# Redesigning a nanobody against molybdopterin synthase

The target is the catalytic subunit of molybdopterin synthase from Methanobacteriales, an enzyme of molybdenum cofactor biosynthesis.

Target sequence: MVIKIVEKDDEYYEIQDLVDSLKKDKKIDESGAIFTFEGFVRGTEKSNEGEKIVDKMILTTPNKEKAQKDLEKIAESVKIKYGIFRVAIIHFIGEFYTGDPLFLTAVLGPHRNETLDALKEVIERTKFDVEFKKEEISSTGTKIIMAGG

Starting nanobody: EVQLVESGGGLVQAGDSLRLSCTASGRLFRRRRMAWFRQAPGKEREFVSVINVKSGSTDYADSVRGRFSISADSAKNTVYLQMNSLKPEDTAVYYCAVLKNLVDDDEYGEDDVYHWGQGTQVTVSS

A model of the two together, with the target as the first chain:
């Protein structure tokens, strides 16, 4: 099972790592779809004051063990709900610059429709159900935003 | 941007020892699983040893178990292969490799390698 919260500077992963892992699943012969998603840090952000340039982003979690369990719960729930075979999630924390990968996920399923729906739910529930604290440092000041993933 | 450099190969006598070194870029080293493979003349490239540089876990091919030892120095992003009691059949080009991560596999083939070094020649004369 590949569900990990990692420090950005401690371990290095890319989307292909998740795909390679999914293709070794014992259900591969029953599988017909992989969908992937990479979330990465944007260089600009909208605010009430207009668009701002984001210089640096800091993402933390107050309880890494709980965040890990919440991700595992999302993955297991989505597998059951959509009848898909595997969910892989790597979420980075730490200090980020424009373009840095933040969130990697991939799903393996039998057919494209349920597998795509599963991916959508993994992304949304990671954003809203898992506790992260986000700080953005920009030319207009630092802002703390509760991040969903 | 090749960031995987072997050194330490050479010509030795049967029974001698030799130590190989492999230095990786930080990005390659943070993939965690570093390995040695070898290719004897006329043969396929075969697994020799692997280390997970974070956990310290190691594994060896049966043909070298007990004679070879793999280790890492994380401060230098470097992996070593200590080869003791060398035999003529150990003669090969030795390759440092970084393995694909997220795959838990007890067999190590060329398909499990993410990045190869250039290789260093080890020759063991009788």
């Amino acid at each position: 099972m590949v569900i990990k919260i990692v420090e950005k500077d401690d371990e290095y992963y890319e989307i292909q790592d998740l795909v390679d892992s999914l293709k070794k699943d014992k259900k591969i012969d029953e599988s017909g779809a992989i969908f992937t998603f990479e979330g990465f840090v944007r260089g600009t952000e909208k605010s009430n004051e207009g668009e701002k340039i984001v210089d640096k982003m800091i993402l933390t979690t107050p309880n890494k063990e709980k965040a890990q369990k919440d991700l595992e719960k999302i993955a297991e729930s989505v597998k059951i709900k959509y009848g898909i075979f595997r969910v892989a999630i790597i979420h980075f924390i730490g200090e980020f610059y424009t373009g840095d990968p933040l969130f990697l996920t991939a799903v393996l399923g039998p057919h494209r429709n349920e597998t795509l729906d599963a991916l959508k739910e993994v992304i949304e529930r990671t954003k809203f159900d898992v506790e992260f604290k986000k700080e953005e440092i920009s030319s207009t000041g630092t802002k703390i935003i509760m991040a969903g993933g | 941007e090749v960031q995987l450099v072997e050194s330490g190969g050479g010509l030795v006598q049967a029974g001698d020892s030799l130590r190989l070194s492999c230095t990786a870029s930080g990005r390659l080293f943070r993939r965690r699983r570093m390995a040695w493979f070898r290719q004897a003349p006329g043969k396929e490239r075969e697994f020799v040893s692997v280390i997970n540089v974070k956990s310290g876990s190691t594994d060896y091919a049966d043909s070298v178990r007990g004679r070879f030892s793999i280790s890492a120095d994380s401060a230098k992003n470097t992996v070593y292969l200590q080869m003791n009691s060398l035999k003529p059949e150990d003669t090969a080009v030795y390759y440092c490799a970084v393995l694909k991560n997220l795959v838990d596999d007890d067999e190590y083939g060329e398909d499990d390698v993410y990045h190869w070094g250039q290789g260093t020649q080890v020759t063991v004369s009788s």

The site comprises an acidic loop (Lys8 to Glu14, including Tyr12 and Tyr13), a helix face (Asp17, Leu18, Asp20, Ser21, Lys24) and the strand residues Val2, Lys4 and Ile90. Numbering is sequential along each chain and follows no antibody scheme.

All structures and binding effects here are computed, with nothing measured. Each round modifies the parent sequence, the best design so far, and is compared with it.

## Round 1: R27L+N101T+D105Y+Y114L

According to the structural model, R27L+N101T+D105Y+Y114L greatly decreases binding. In the parent, Arg27 rests on target Tyr12, Asn101 hydrogen-bonds to that residue's backbone, and Tyr114 hydrogen-bonds to target Glu14. Asp105 has no lasting contact. The variant cannot be placed reliably, and no single change can be blamed.

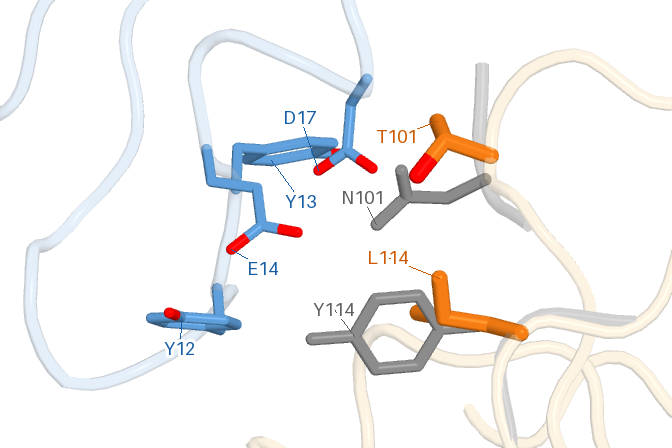
N101T and Y114L overlaid on the parent pose, with old side chains gray, new ones orange, and target Tyr12, Tyr13, Glu14 and Asp17 blue. Each close-up shows one of several predicted models, with close polar atoms joined by dashes; only those that persist from model to model count as bonds in the text.

## Round 2: K100T

Under K100T, the interface is predicted to become much weaker. Lys100 in CDR3 only grazes target Asp20, so contacts hardly explain why the pose becomes uncertain. Threonine's β-branched side chain may disturb the loop's shape.

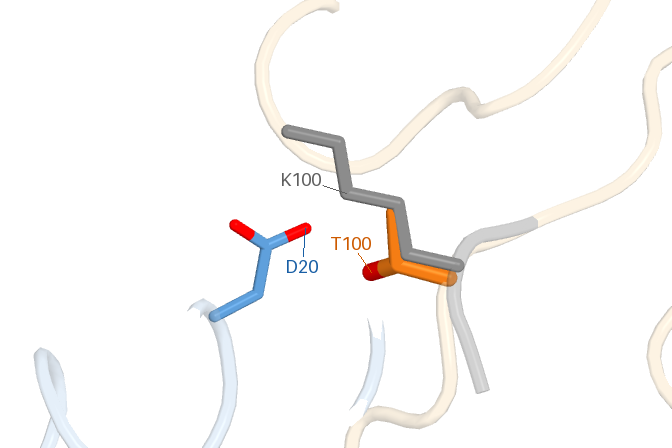
K100T overlaid on the parent pose beside target Asp20.

## Round 3: R31I

R31I sends predicted affinity sharply down. Arg31 in CDR1 lies against target Tyr12 and forms a salt bridge with Asp17. Isoleucine offers hydrocarbon surface but cannot pair with a carboxylate, which plausibly explains why no dependable pose emerges.

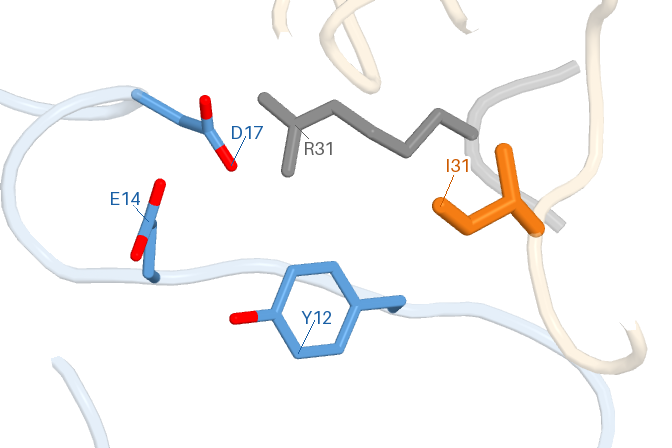
R31I beside target Tyr12, Glu14 and Asp17.

## Round 4: R27E+R32Y+N101E+D105L

Variant R27E+R32Y+N101E+D105L gives a large predicted affinity loss. It has no settled pose. It gives up Arg32's salt bridge and hydrogen bond to target Asp10, and puts glutamates at two positions that touched target Tyr12. Repulsion from the acidic site is plausible, though the changes are not separated.

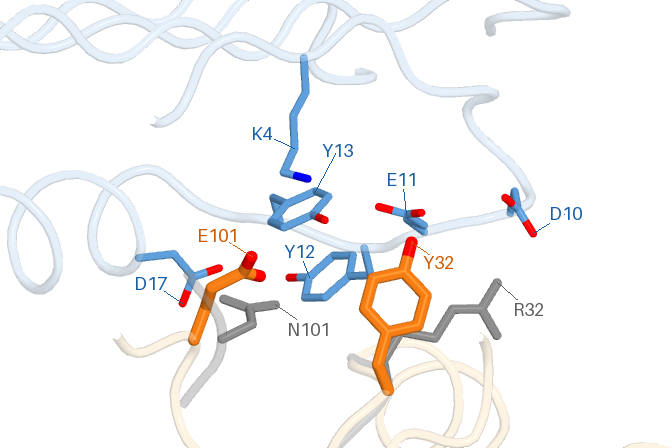
N101E and R32Y overlaid on the parent pose near target Asp10, Glu11, Tyr12 and Asp17.

## Round 5: D105P

Predicted engagement of the target intensifies with D105P. Neither aspartate nor proline at this CDR3 position holds a lasting contact, so the benefit appears indirect. Proline may stiffen the loop, and removing a negative charge may suit the acidic site. This variant becomes the parent sequence.

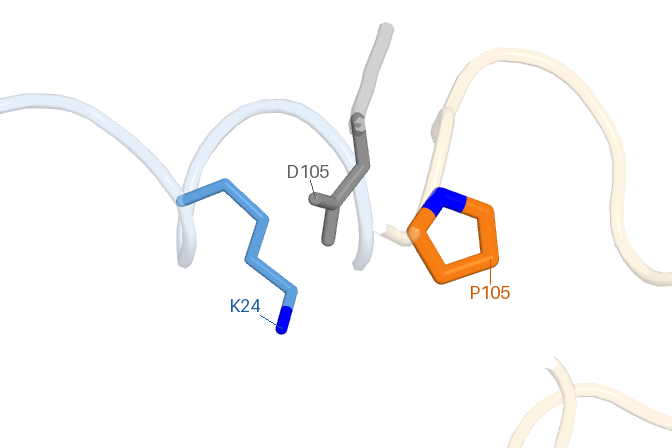
D105P shown with target Lys24.

## Round 6: K54L

With K54L, modelled binding suffers badly. Lys54 in CDR2 forms salt bridges with target Asp10 and Glu11. Leucine can offer these carboxylates neither charge nor a hydrogen bond, a likely reason the variant finds no convincing placement.

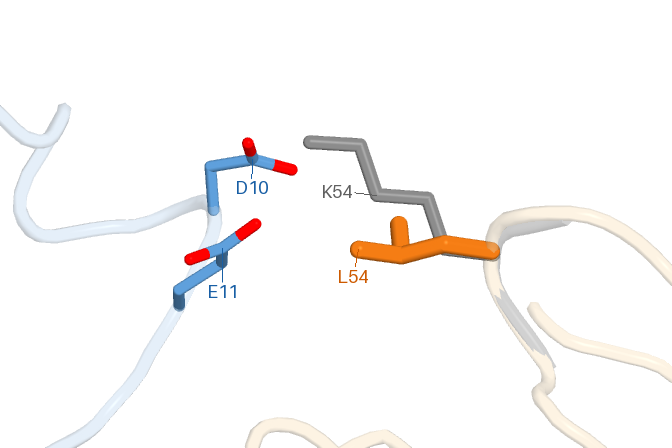
K54L overlaid on the parent pose beside target Asp10 and Glu11.

## Round 7: V103I

In the structural model, V103I greatly decreases binding. Val103 in CDR3 sits against Asp20 and Lys24 of the target helix. Isoleucine adds just one carbon, yet the pose becomes unreliable. The contacts do not explain so large an effect.

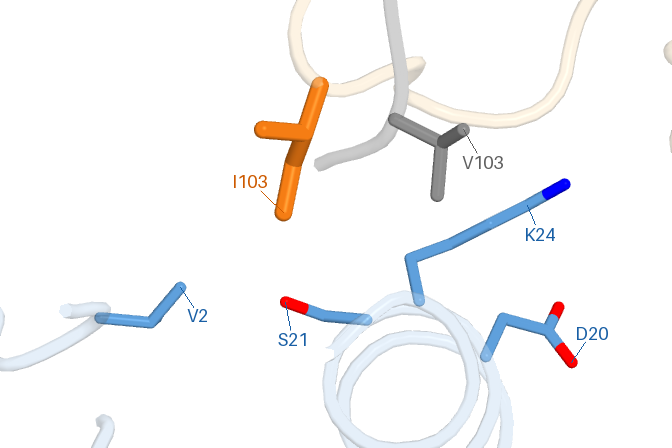
V103I overlaid on the parent pose near target Val2, Asp20, Ser21 and Lys24.

## Round 8: R30Y

Under R30Y, the interface is expected to become far weaker. Arg30 in CDR1 stretches along target Asp9 to Tyr12, with a main-chain hydrogen bond to Tyr12. The variant has no trustworthy pose, perhaps because a rigid, neutral ring cannot follow this acidic loop as a flexible cation does.

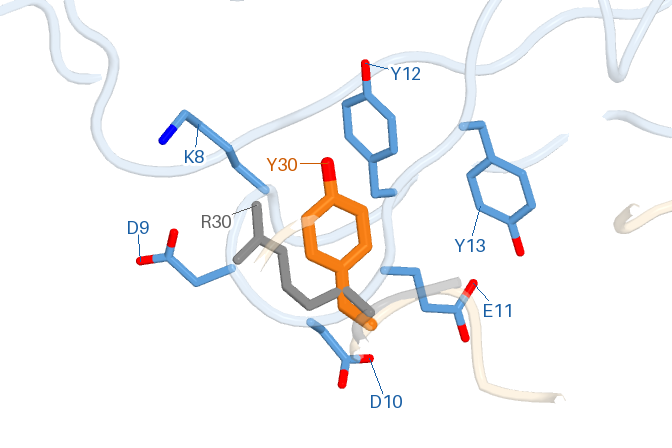
R30Y overlaid on the parent pose along target Lys8 to Tyr13.

## Round 9: R31A

For R31A, computed affinity is steeply down. Alanine is too short to replace arginine against target Tyr12 and has no charge for Asp17, and the binding mode becomes uncertain. Together with isoleucine's result, this suggests that the salt bridge matters.

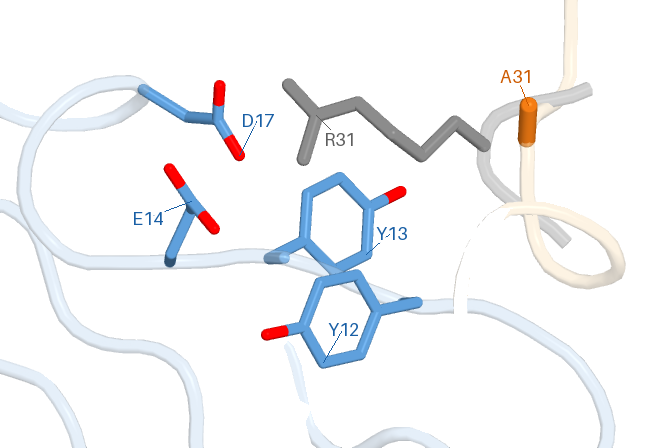
R31A overlaid on the parent pose near target Tyr12, Tyr13, Glu14 and Asp17.

## Round 10: N101I

Variant N101I brings a large loss of predicted affinity. Asn101 in CDR3 hydrogen-bonds to the backbone of target Tyr12 and touches Tyr13. Isoleucine yields no reliable pose. Its side chain cannot make that bond and its branched bulk may fit poorly, but this round cannot distinguish the two explanations.

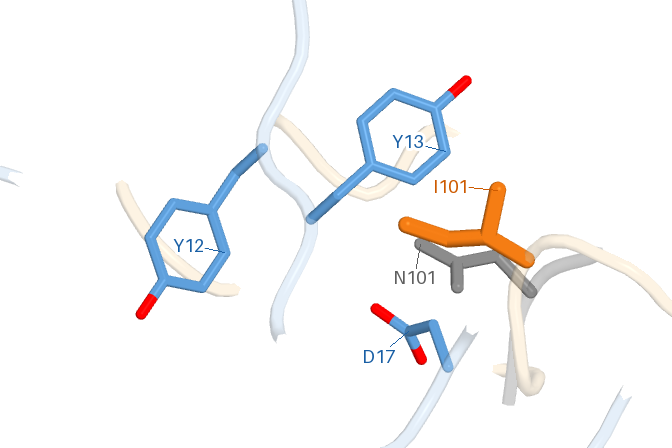
N101I beside target Tyr12, Tyr13 and Asp17.

## Round 11: N101P

Modelled engagement of the target strengthens with N101P. Proline gives up the hydrogen bond to target Tyr12 but nestles against Tyr13 and Asp17, while binder Val103 gains contact with target Ser21. The bond is therefore dispensable, and a compact shape that restrains the loop may matter more. N101P joins D105P in the parent sequence.

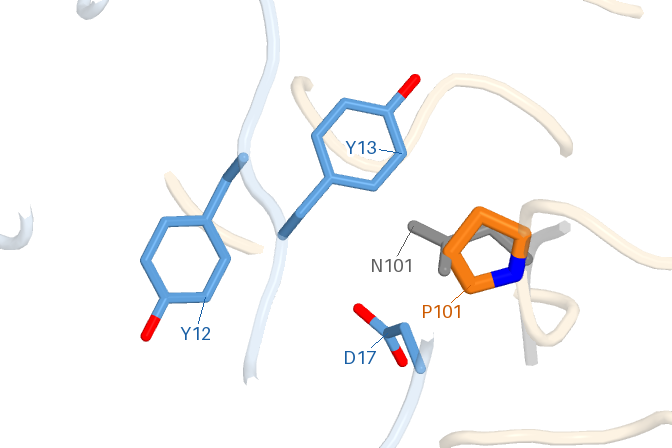
N101P beside target Tyr12, Tyr13 and Asp17.

## Round 12: R27Q+R31M+K100R+L102F

With R27Q+R31M+K100R+L102F, predicted binding suffers heavily. Binder positions 27 and 31, both against target Tyr12, lose their charge. Position 100 near target Asp20 grows, as does 102 against target Val2, Tyr13 and Leu18. No clear pose remains. Losing the salt bridge to target Asp17 is a reasonable suspect, though it is not isolated here.

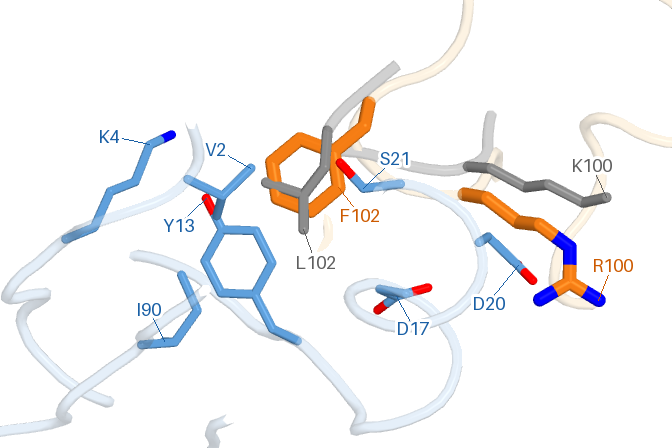
L102F and K100R near target Val2, Tyr13, Asp17, Asp20 and Ile90.

## Round 13: R32K+K54F+K100P+V103A

According to the model, R32K+K54F+K100P+V103A strongly decreases binding. In the parent, Arg32 and Lys54 both pair with target Asp10, Lys100 brushes target Asp20, and Val103 touches target Ser21 and Lys24. The variant's placement is unresolved. Weaker charge pairing, a constrained backbone and reduced helix packing could each contribute.

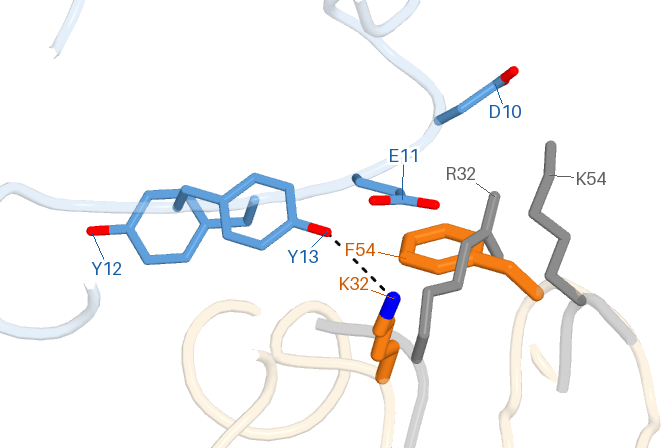
R32K and K54F beside target Asp10 to Tyr13.

## Round 14: R31K+N52D+V53T+V103I

Under R31K+N52D+V53T+V103I, the interface is predicted to become stronger. Lys31 preserves the packing against target Tyr12 and the salt bridge to Asp17. Ile103 reaches target Asp20 as well as Ser21 and Lys24. CDR2 positions 52 and 53 have no persistent contact before or after.

Elsewhere, binder Arg32 trades its bonds with target Asp10 for a salt bridge to Glu11, approaching the like-charged Lys4, which binder Leu102 stops touching. V103I fared badly alone in an earlier parent, so its effect appears to depend on context. No single change can take the credit, and all four enter the parent sequence.

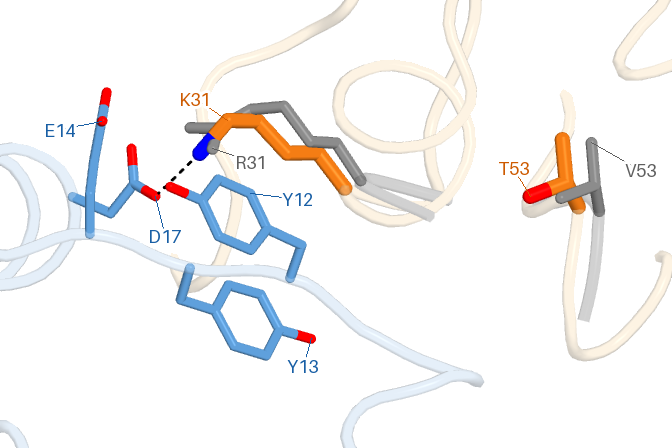
R31K and V53T shown with target Tyr12, Tyr13, Glu14 and Asp17.

## Round 15: L102F

For L102F, predicted affinity is roughly flat. Phenylalanine keeps leucine's contacts with target Val2, Tyr13, Asp17 and Ile90 and its backbone hydrogen bond to Ser21, and adds target Leu18. This largely hydrophobic patch seems to accept the ring without rewarding it. The parent sequence keeps leucine.

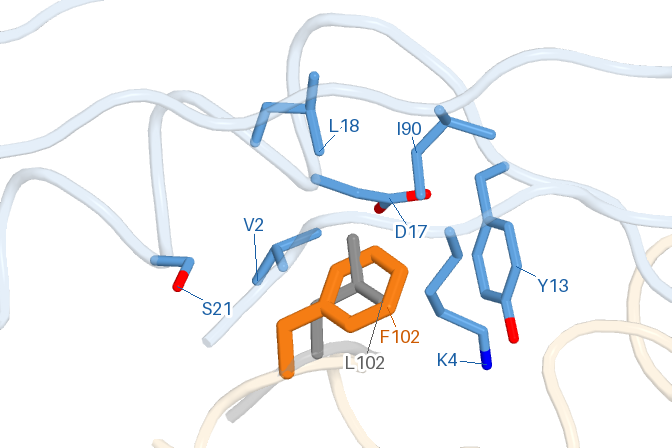
L102F among target Val2, Tyr13, Leu18, Ser21 and Ile90.

## Round 16: R30G

Variant R30G gives a predicted affinity loss. Glycine retains the main-chain hydrogen bond with target Tyr12, but loses arginine's packing along Asp9 to Tyr12 and its bond to the Lys8 backbone. Binder Leu102 picks up target Lys4 and Leu18, apparently too little to compensate. Arg30 stays.

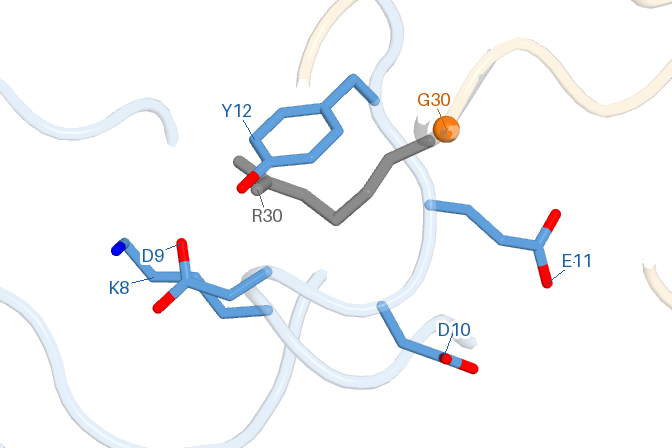
R30G along target Lys8 to Tyr12.

## Round 17: R30K+K54Y+K100Y+Y114K

Computed engagement by R30K+K54Y+K100Y+Y114K remains about the same. Lys30 follows the target loop as arginine did, bonding to the backbone of Asp9 instead of Lys8. Tyr54 exchanges a salt bridge with target Glu11 for packing against Asp10, and Tyr100 maintains contact with target Asp20.

Lys114 replaces a hydrogen bond to target Glu14 with salt bridges to Asp17 and Asp20. Binder Lys31 now also pairs with target Glu14, and binder Leu102 touches target Leu18. Gains and losses may cancel. The parent sequence is retained.

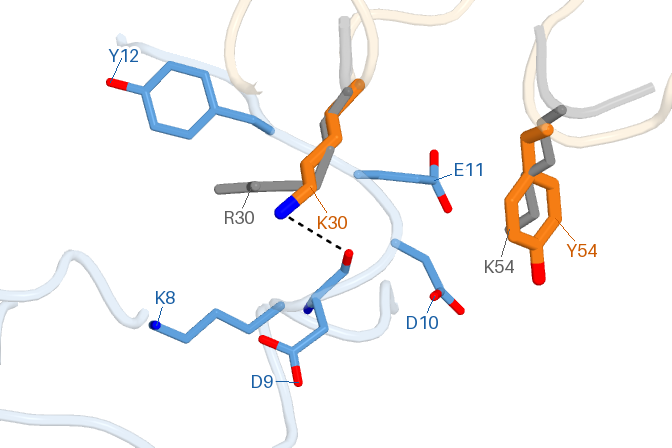
R30K and K54Y along target Lys8 to Tyr12.

## Round 18: P101R

With P101R, predicted binding suffers severely. Pro101 fits against target Tyr13 and Asp17, whereas arginine leaves no credible pose. Despite the nearby acids, a long cation probably lacks room here, and any restraint from proline is lost. The change is dropped.

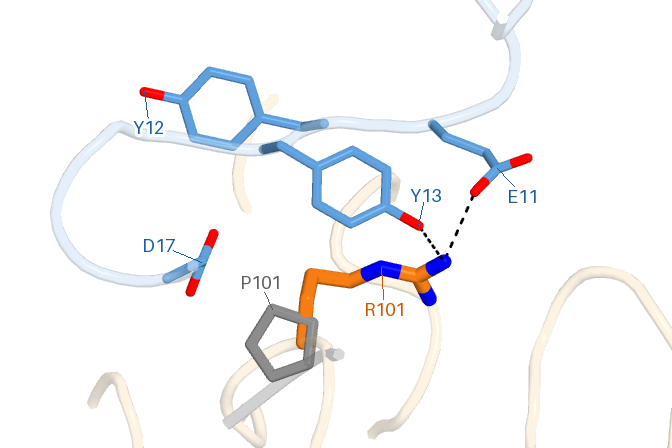
P101R beside target Glu11, Tyr12, Tyr13 and Asp17.

## Final design

The best design is the round 14 variant, R31K+N52D+V53T+N101P+V103I+D105P relative to the start. Its predicted binding is far better than the starting nanobody's, and its interface is modelled with confidence.

Final sequence: EVQLVESGGGLVQAGDSLRLSCTASGRLFRKRRMAWFRQAPGKEREFVSVIDTKSGSTDYADSVRGRFSISADSAKNTVYLQMNSLKPEDTAVYYCAVLKPLIDPDEYGEDDVYHWGQGTQVTVSS

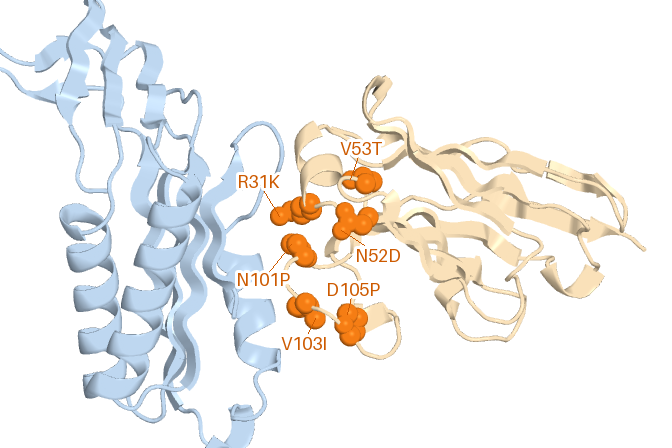
The final complex, with the target pale blue, the nanobody pale orange and side chains that differ from the start as orange spheres.

## What this target wants

Along the target's acidic loop and Asp17, the predictions favor long, positively charged side chains. Binder position 30 lies along the loop and position 31 pairs with target Asp17; both accept arginine or, alongside other changes, lysine. Binder Arg32 and Lys54 pair with target Asp10 or Glu11. Binder Arg27 and Tyr114 add contacts with target Tyr12 and Glu14 respectively, though neither is tested alone.

In CDR3, the predictions favor proline at 101 and 105, and leucine or phenylalanine at 102 against target Val2, Tyr13 and Ile90. Position 103 meets the target helix with valine or isoleucine, depending on the surrounding sequence.

They argue against nonpolar residues at 31, tyrosine or glycine at 30, leucine at 54, threonine at 100, and isoleucine or arginine at 101. Positive charge appears to suit this site only where the side chain also fits.